The target is a type II toxin-antitoxin system death-on-curing family toxin from Nocardia.

Target sequence: MTEYLTVGDLLKVNAAVLGAEWPAIRDAGLVAAAAARPAATVFGEDAYPDLAGKVAAMMHSLVRSHPFLDGNKRTGWVAARLLARLNDHTIALTENEAFDLVVELAAVDTEVPALAKRLKVEPIT
Starting binder: MSDEEFRERYREAFRRAAREVDVDDLLDRLLQAEDFLDDFGNEALDVFDEILRRVPRELRRELIDAYLEFAAEYNREKKRRR

Here is the predicted structure of the unmutated complex.
């Protein structure tokens, strides 16, 4: 069974990456939407049936919809890693690859399926 | 609070969350990190991933909660002292 991050988790990640006592919320509804996206269904079927798609969908929302006033890229990256690890997966990217991918996502919309492939979300045995 | 006292408080919190699993070698590495969750290539998070791999799945939520609180407080303290 897939484990998901909560809104509270995303708020804690944002506050942590900013070194702030409080998260820098711009739009609480967009934070909630990002948290809910991995578990989304369409006609009773998972919109993102595998973990790579789930991780990519959440990261995509955090980076592209700007739910926070600051730290959306770092929040998206850290949240993606935590979601993967919570479900016995890793994101097999180097530091430079992660930086390039997230900065590119922020500048140019990358569709979730393509993002999922580039994230290299891999099971840990 | 000194950096040593702060790190020791969180070492105990991590050790408690890990229950009976020995993670002291990884905690030594984790708590010596200088940057927590403020860069894409965060070495502290890499070490924490190794801790999560070592523990049973049911302990991961408590450990993640501890990590996020530690990272947030550490980054706040580091920012204030500068």
């Amino acid at each position: 069974m897939t484990e998901y991050l909560t809104v509270g988790d995303l708020l804690k990640v944002n506050a942590a990456v900013l070194g702030a006592e409080w998260p820098a919320i711009r739009d609480a509804g967009l934070v909630a939407a990002a948290a809910a996206r991995p578990a989304a269904t369409v006609f009773g079927e998972d919109a993102y049936p595998d973990l790579a798609g789930k991780v990519a969908a959440m990261m995509h929302s955090l980076v592209r919809s700007h739910p926070f006033l600051d730290g959306n890229k770092r929040t998206g990256w850290v949240a993606a890693r935590l979601l993967a690890r919570l479900n016995d997966h890793t994101i097999a990217l180097t530091e430079n690859e992660a930086f390039d991918l997230v900065v590119e996502l922020a500048a140019v919309d990358t569709e979730v399926p393509a993002l999922a492939k580039r994230l290299k979300v891999e099971p840990i045995t | 609070m000194s950096d040593e006292e702060f790190r020791e408080r969180y070492r105990e919190a991590f050790r408690r969350a890990a229950r009976e699993v020995d993670v002291d070698d990884l905690l030594d590495r984790l708590l010596q990190a200088e940057d927590f969750l403020d860069d894409f290539g965060n070495e502290a998070l890499d070490v924490f991933d190794e801790i999560l791999r070592r523990v049973p799945r049911e302990l991961r939520r408590e450990l993640i909660d501890a990590y996020l609180e530690f990272a947030a407080e550490y980054n706040r303290e580091k920012k204030r002292r500068r």

Structures and binding effects alike are computed here; nothing was measured.

### F40Y, R76V, K79L

Together, F40Y, R76V and K79L are predicted to render the binder less potent at binding the target, so the parent sequence stays as it was. Binder F40, in a loop, sits among target K73, R74, W77, F99 and V102, and its backbone H-bonds to W77. Y40 keeps the aromatic neighbors but loses that bond and the contacts with K73 and R74. On helix 4, R76 and K79 give up side-chain H-bonds to the target backbone at A20 and L18. Valine and leucine side chains can't H-bond, which probably contributes, but the three edits can't be separated.

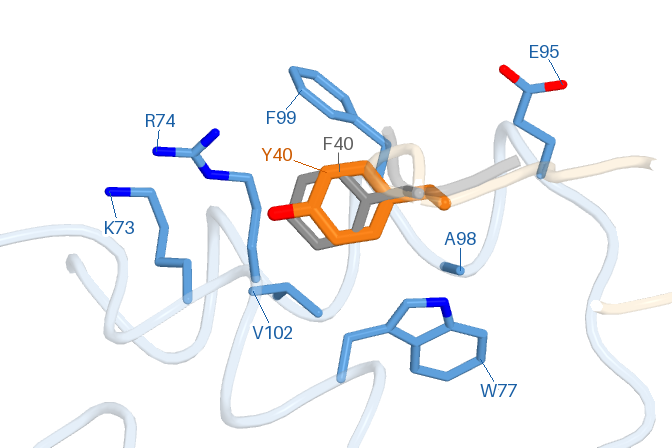
Close-up of F40Y, with the old side chain gray, the new one orange, and target residues K73, R74, W77, E95, A98, F99 and V102 blue. These views use one predicted model apiece and draw its polar contacts as dashes; the text counts only contacts that most of the models share.

### F36R, L45F, R76P

From what the model says, F36R, L45F and R76P together likely diminish binding, and the parent sequence is kept. Loop residue 36 has no lasting target contact before or after. On helix 3, L45 rests against target R81, and F45 adds L82. On helix 4, P76 loses everything R76 had: contact with G19, A20 and E21, plus the H-bond to A20's backbone. F40's backbone bond to W77 goes too. The lost polar contacts at 76 may matter, though no single edit can be blamed.

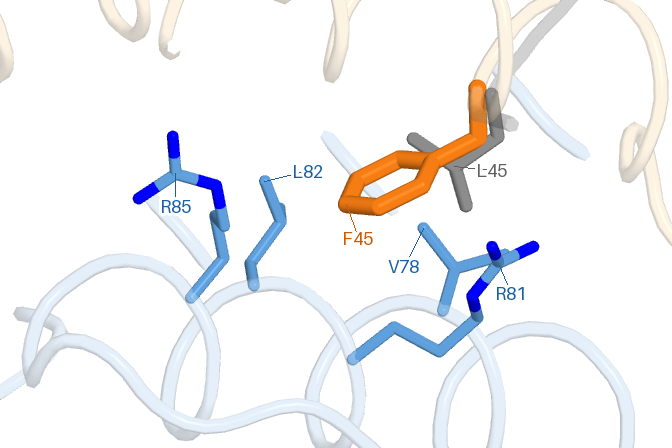
Close-up of L45F, with target residues V78, R81, L82 and R85.

### N42M

What is modeled in this case is N42M, and it appears to impair binding to the target by a wide margin; the parent sequence keeps its asparagine. N42, on helix 3, hardly meets target R81. M42 reaches W77 and E95, so it actually touches more of the target. Meanwhile L37 drops V78, and F40 loses its backbone H-bond to W77. One plausible reading is that a greasy side chain is a poor trade for a polar one here, even with extra contact.

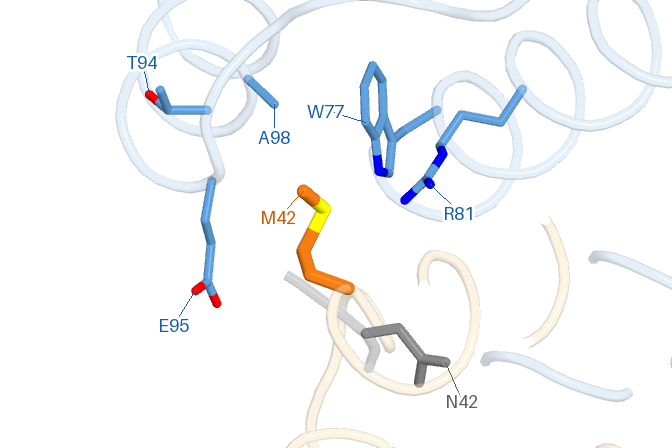
Close-up of N42M, with target residues W77, R81, T94, E95 and A98.

### R61Q

Computed R61Q vs. the parent sequence; predicted outcome negative for binding, so R61 stays. This helix 4 residue forms a salt bridge with target D9. Q61 still H-bonds to D9, but it carries no charge. Losing the attraction between opposite charges is the likely reason, and a new salt bridge between binder E69 and target K12 doesn't make up for it in the prediction.

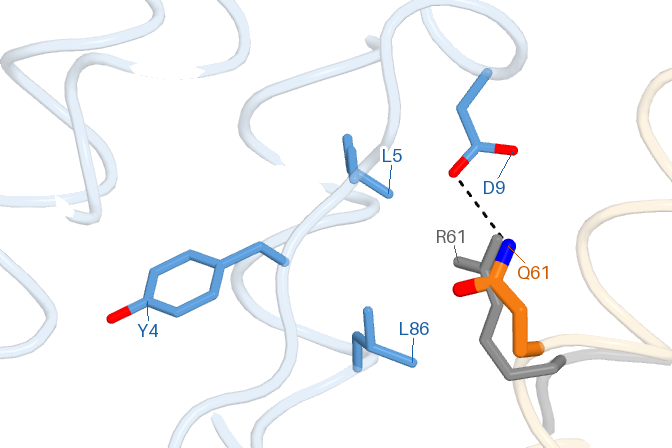
Close-up of R61Q, with target residues Y4, L5, D9 and L86.

### L68Y

The binder bearing L68Y is predicted to stick to the target worse than the parent sequence, which therefore keeps leucine. On helix 4, L68 lies against target K12 and V13. Y68 leaves both and meets L82 instead. Tyrosine is bulkier and partly polar, so it may simply not fit the spot leucine fills.

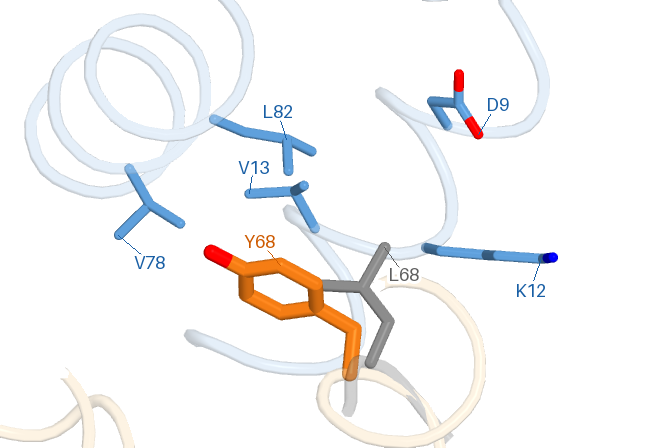
Close-up of L68Y, with target residues D9, K12, V13, V78 and L82.

### N42L

Note re N42L: it weakens predicted affinity for the target, and by a lot, so asparagine remains in the parent sequence. L42 touches W77 and E95, where N42 only grazed R81. Nearby, L45 gains V78 and F48 gains L82. More contact, then, but no predicted benefit. As with methionine, an oily side chain replaces a polar one, which may be the problem.

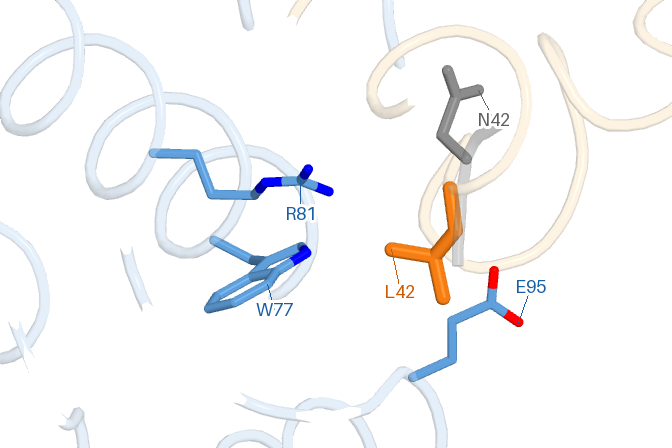
Close-up of N42L, with target residues W77, R81 and E95.

### R61G

R61G is predicted to render the binder far less potent at binding the target; the parent sequence keeps arginine. Glycine has no side chain to reach D9, so the salt bridge vanishes and only a faint brush with target L86 is left. F40's backbone H-bond to W77 is also lost. The missing charge pair is the likeliest cause, and the predicted drop is larger than with glutamine, which still H-bonded to D9.

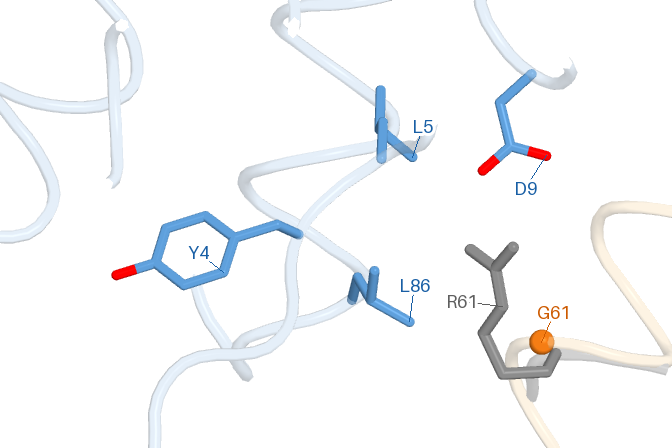
Close-up of R61G, with target residues Y4, L5, D9 and L86.

### R61E

From what the model says, R61E likely diminishes binding severely, so R61 again stays in the parent sequence. The edit puts a negative side chain where a positive one paired with negative D9. E61 makes only slight contact with target Y4 and L86. Like charges repel, so glutamate probably does harm beyond the loss of the salt bridge.

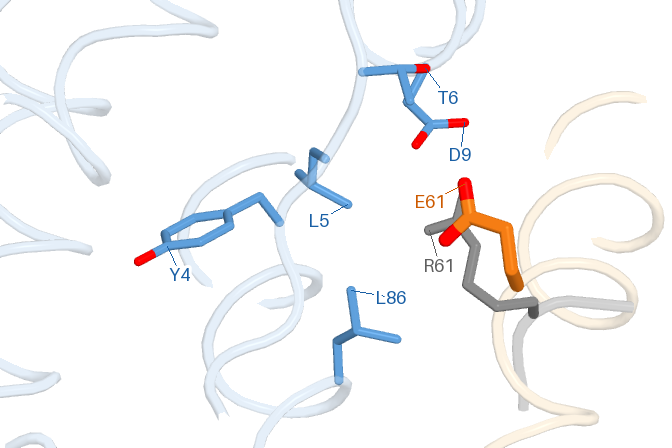
Close-up of R61E, with target residues Y4, L5, T6, D9 and L86.

### N75E

What is modeled in this case is N75E, and it appears to impair binding to the target; the parent sequence is unchanged. N75, on helix 4, uses its side chain to H-bond to the backbone of target A16. E75 loses that bond and just skims A16 and G19. Glutamate is longer and charged, and it seems a poor stand-in for the neutral amide.

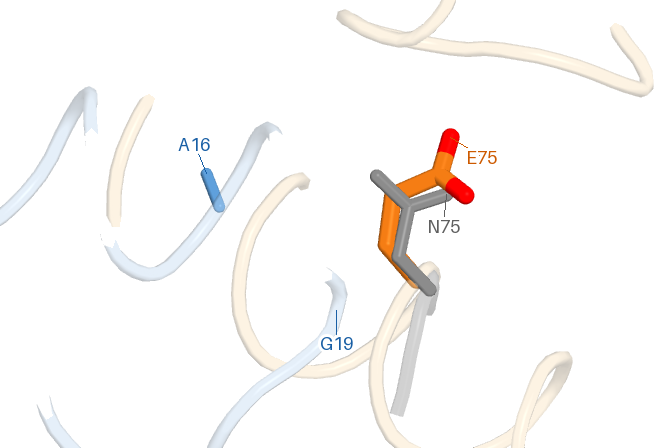
Close-up of N75E, with target residues A16 and G19.

### N42S

Computed N42S vs. the parent sequence; predicted outcome strongly negative for binding, so N42 is retained. Serine is small and polar, yet S42 has the same slight contact with R81 that N42 had, and nothing else in the interface changes noticeably. The contacts don't explain a drop this large. It does show that polarity alone isn't enough at this position.

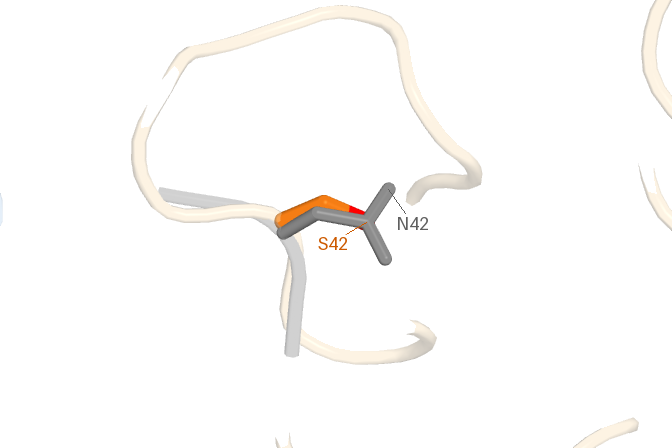
Close-up of N42S, with no target residue near enough to be drawn.

### L52W

The binder bearing L52W is predicted to stick to the target worse than the parent sequence, so leucine stays. L52, on helix 3, lies against target R85, and W52 does the same. The differences appear at F40, which loses K73 and its backbone H-bond to W77. Tryptophan's extra bulk may disturb the fit without earning any new contact.

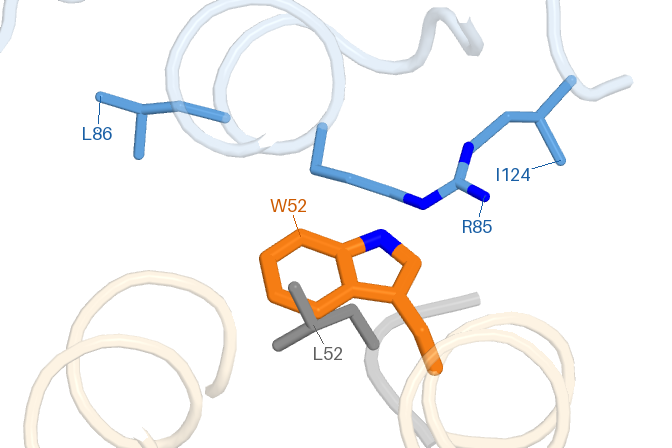
Close-up of L52W, with target residues R85, L86 and I124.

### I64M

Note re I64M: it improves predicted affinity for the target, and M64 goes into the parent sequence. On helix 4, I64 only just reaches target L86. M64 makes firm contact with L86 and adds L5 and L82. Methionine is long, flexible and nonpolar, which plausibly suits this greasy patch.

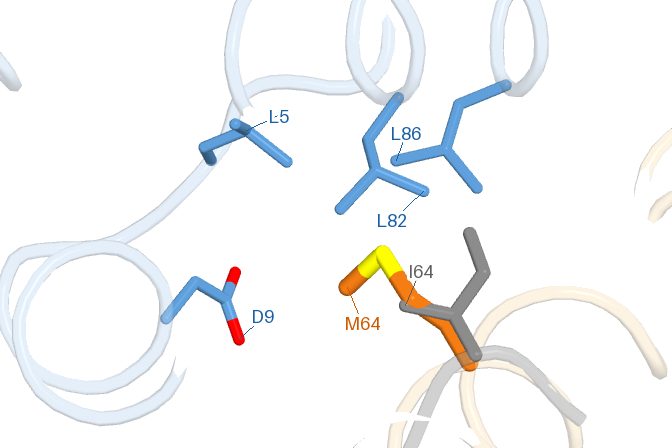
Close-up of I64M, with target residues L5, D9, L82 and L86.

### D39P, F40L, A72R

Together, D39P, F40L and A72R are predicted to render the binder more potent at binding the target, and all three join the parent sequence. Loop residue 39 has no lasting target contact either way. L40 swaps the old aromatic surroundings for A16, V17 and V78. On helix 4, A72 touched only A16; R72 covers A15, A16 and A20 and H-bonds to A20's backbone. N42 now H-bonds to W77 and R81. The new arginine bond is an attractive explanation, but the edits weren't tested apart.

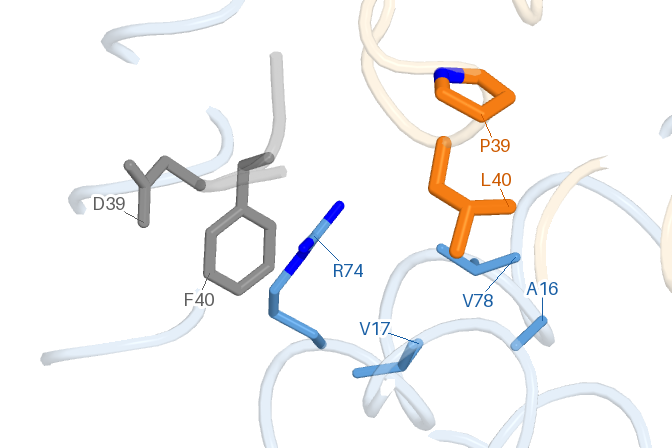
Close-up of F40L and D39P, with the old binder laid onto the new pose and target residues A16, V17, R74 and V78.

### D46Y, R72F, N75A

From what the model says, D46Y, R72F and N75A together likely diminish binding by a large margin, so none is carried forward. On helix 3, D46 loses its salt bridge with target R81. On helix 4, F72 and A75 lose side-chain H-bonds to the backbones of A20 and A16. Three polar or charged contacts go at once, which probably accounts for much of the drop, though not for each edit's share.

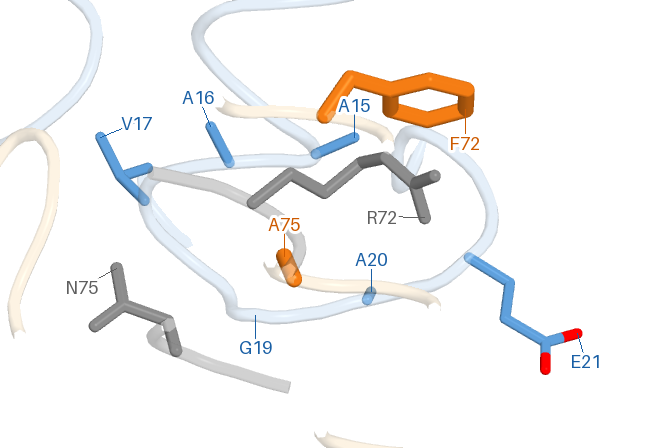
Close-up of R72F and N75A, with target residues A15, A16, V17, G19, A20 and E21.

### R53A

What is modeled in this case is R53A, and it appears to enhance binding to the target; A53 enters the parent sequence. R53, on helix 3, lies against target R85, positive beside positive. A53 has only slight contact with R85. Relief from that repulsion is the likely gain, and it outweighs the lost contact in the prediction.

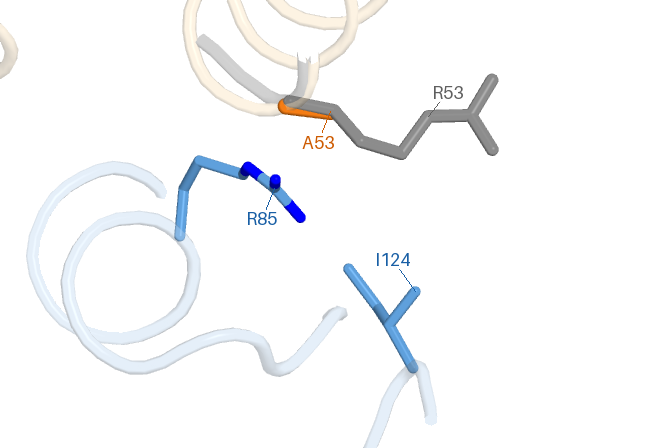
Close-up of R53A, with target residues R85 and I124.

### Q32D, E43R, N75E

Computed Q32D, E43R and N75E vs. the parent sequence; predicted outcome negative for binding, so all three are dropped. Residues 32 and 43 have no lasting target contact before or after. E75 again loses the H-bond to A16's backbone, resting on G19 instead, while L40 trades A16, V17 and V78 for W77. The lost bond fits the earlier N75E result, but the other two edits may contribute.

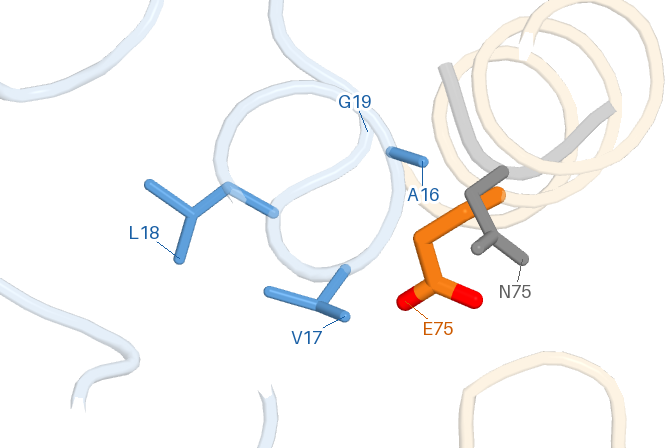
Close-up of N75E, with target residues A16, V17, L18 and G19.

### Where it ends up

The best design carries D39P, F40L, R53A, I64M and A72R, and its predicted gain over the starting binder is large.

Final binder: MSDEEFRERYREAFRRAAREVDVDDLLDRLLQAEDFLDPLGNEALDVFDEILARVPRELRRELMDAYLEFAREYNREKKRRR

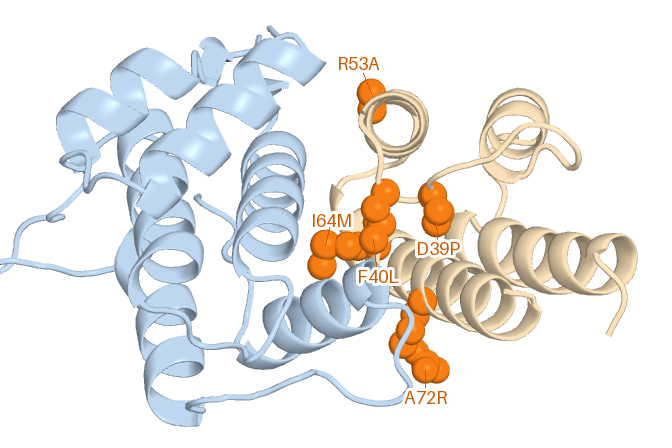
The whole final complex, with the target pale blue, the binder pale orange, and side chains that differ from the start shown as orange spheres.

### What this target wants from a binder

The predictions favor matching charge along helices 3 and 4. Position 61 wants a positive side chain facing target D9: glutamine, glycine and glutamate all score worse. D46 and D49 pair with R81, and R57 and R60 with D88; those look worth keeping, though only D46 was ever changed, and then in company. Avoid a positive side chain at 53, beside R85.

Near target residues 16 to 21, the predictions favor side chains that H-bond to exposed backbone. Asparagine suits 75, and glutamate there does not. Arginine at 72 and 76 looks good, but only from combined edits.

For greasy contacts, methionine suits 64, while leucine beats tyrosine at 68 and tryptophan at 52. Leucine at 40 came in with other edits, so its own value is unsettled. Finally, leave N42 alone: methionine, leucine and serine are all predicted to cost a great deal, and the contacts only partly suggest why.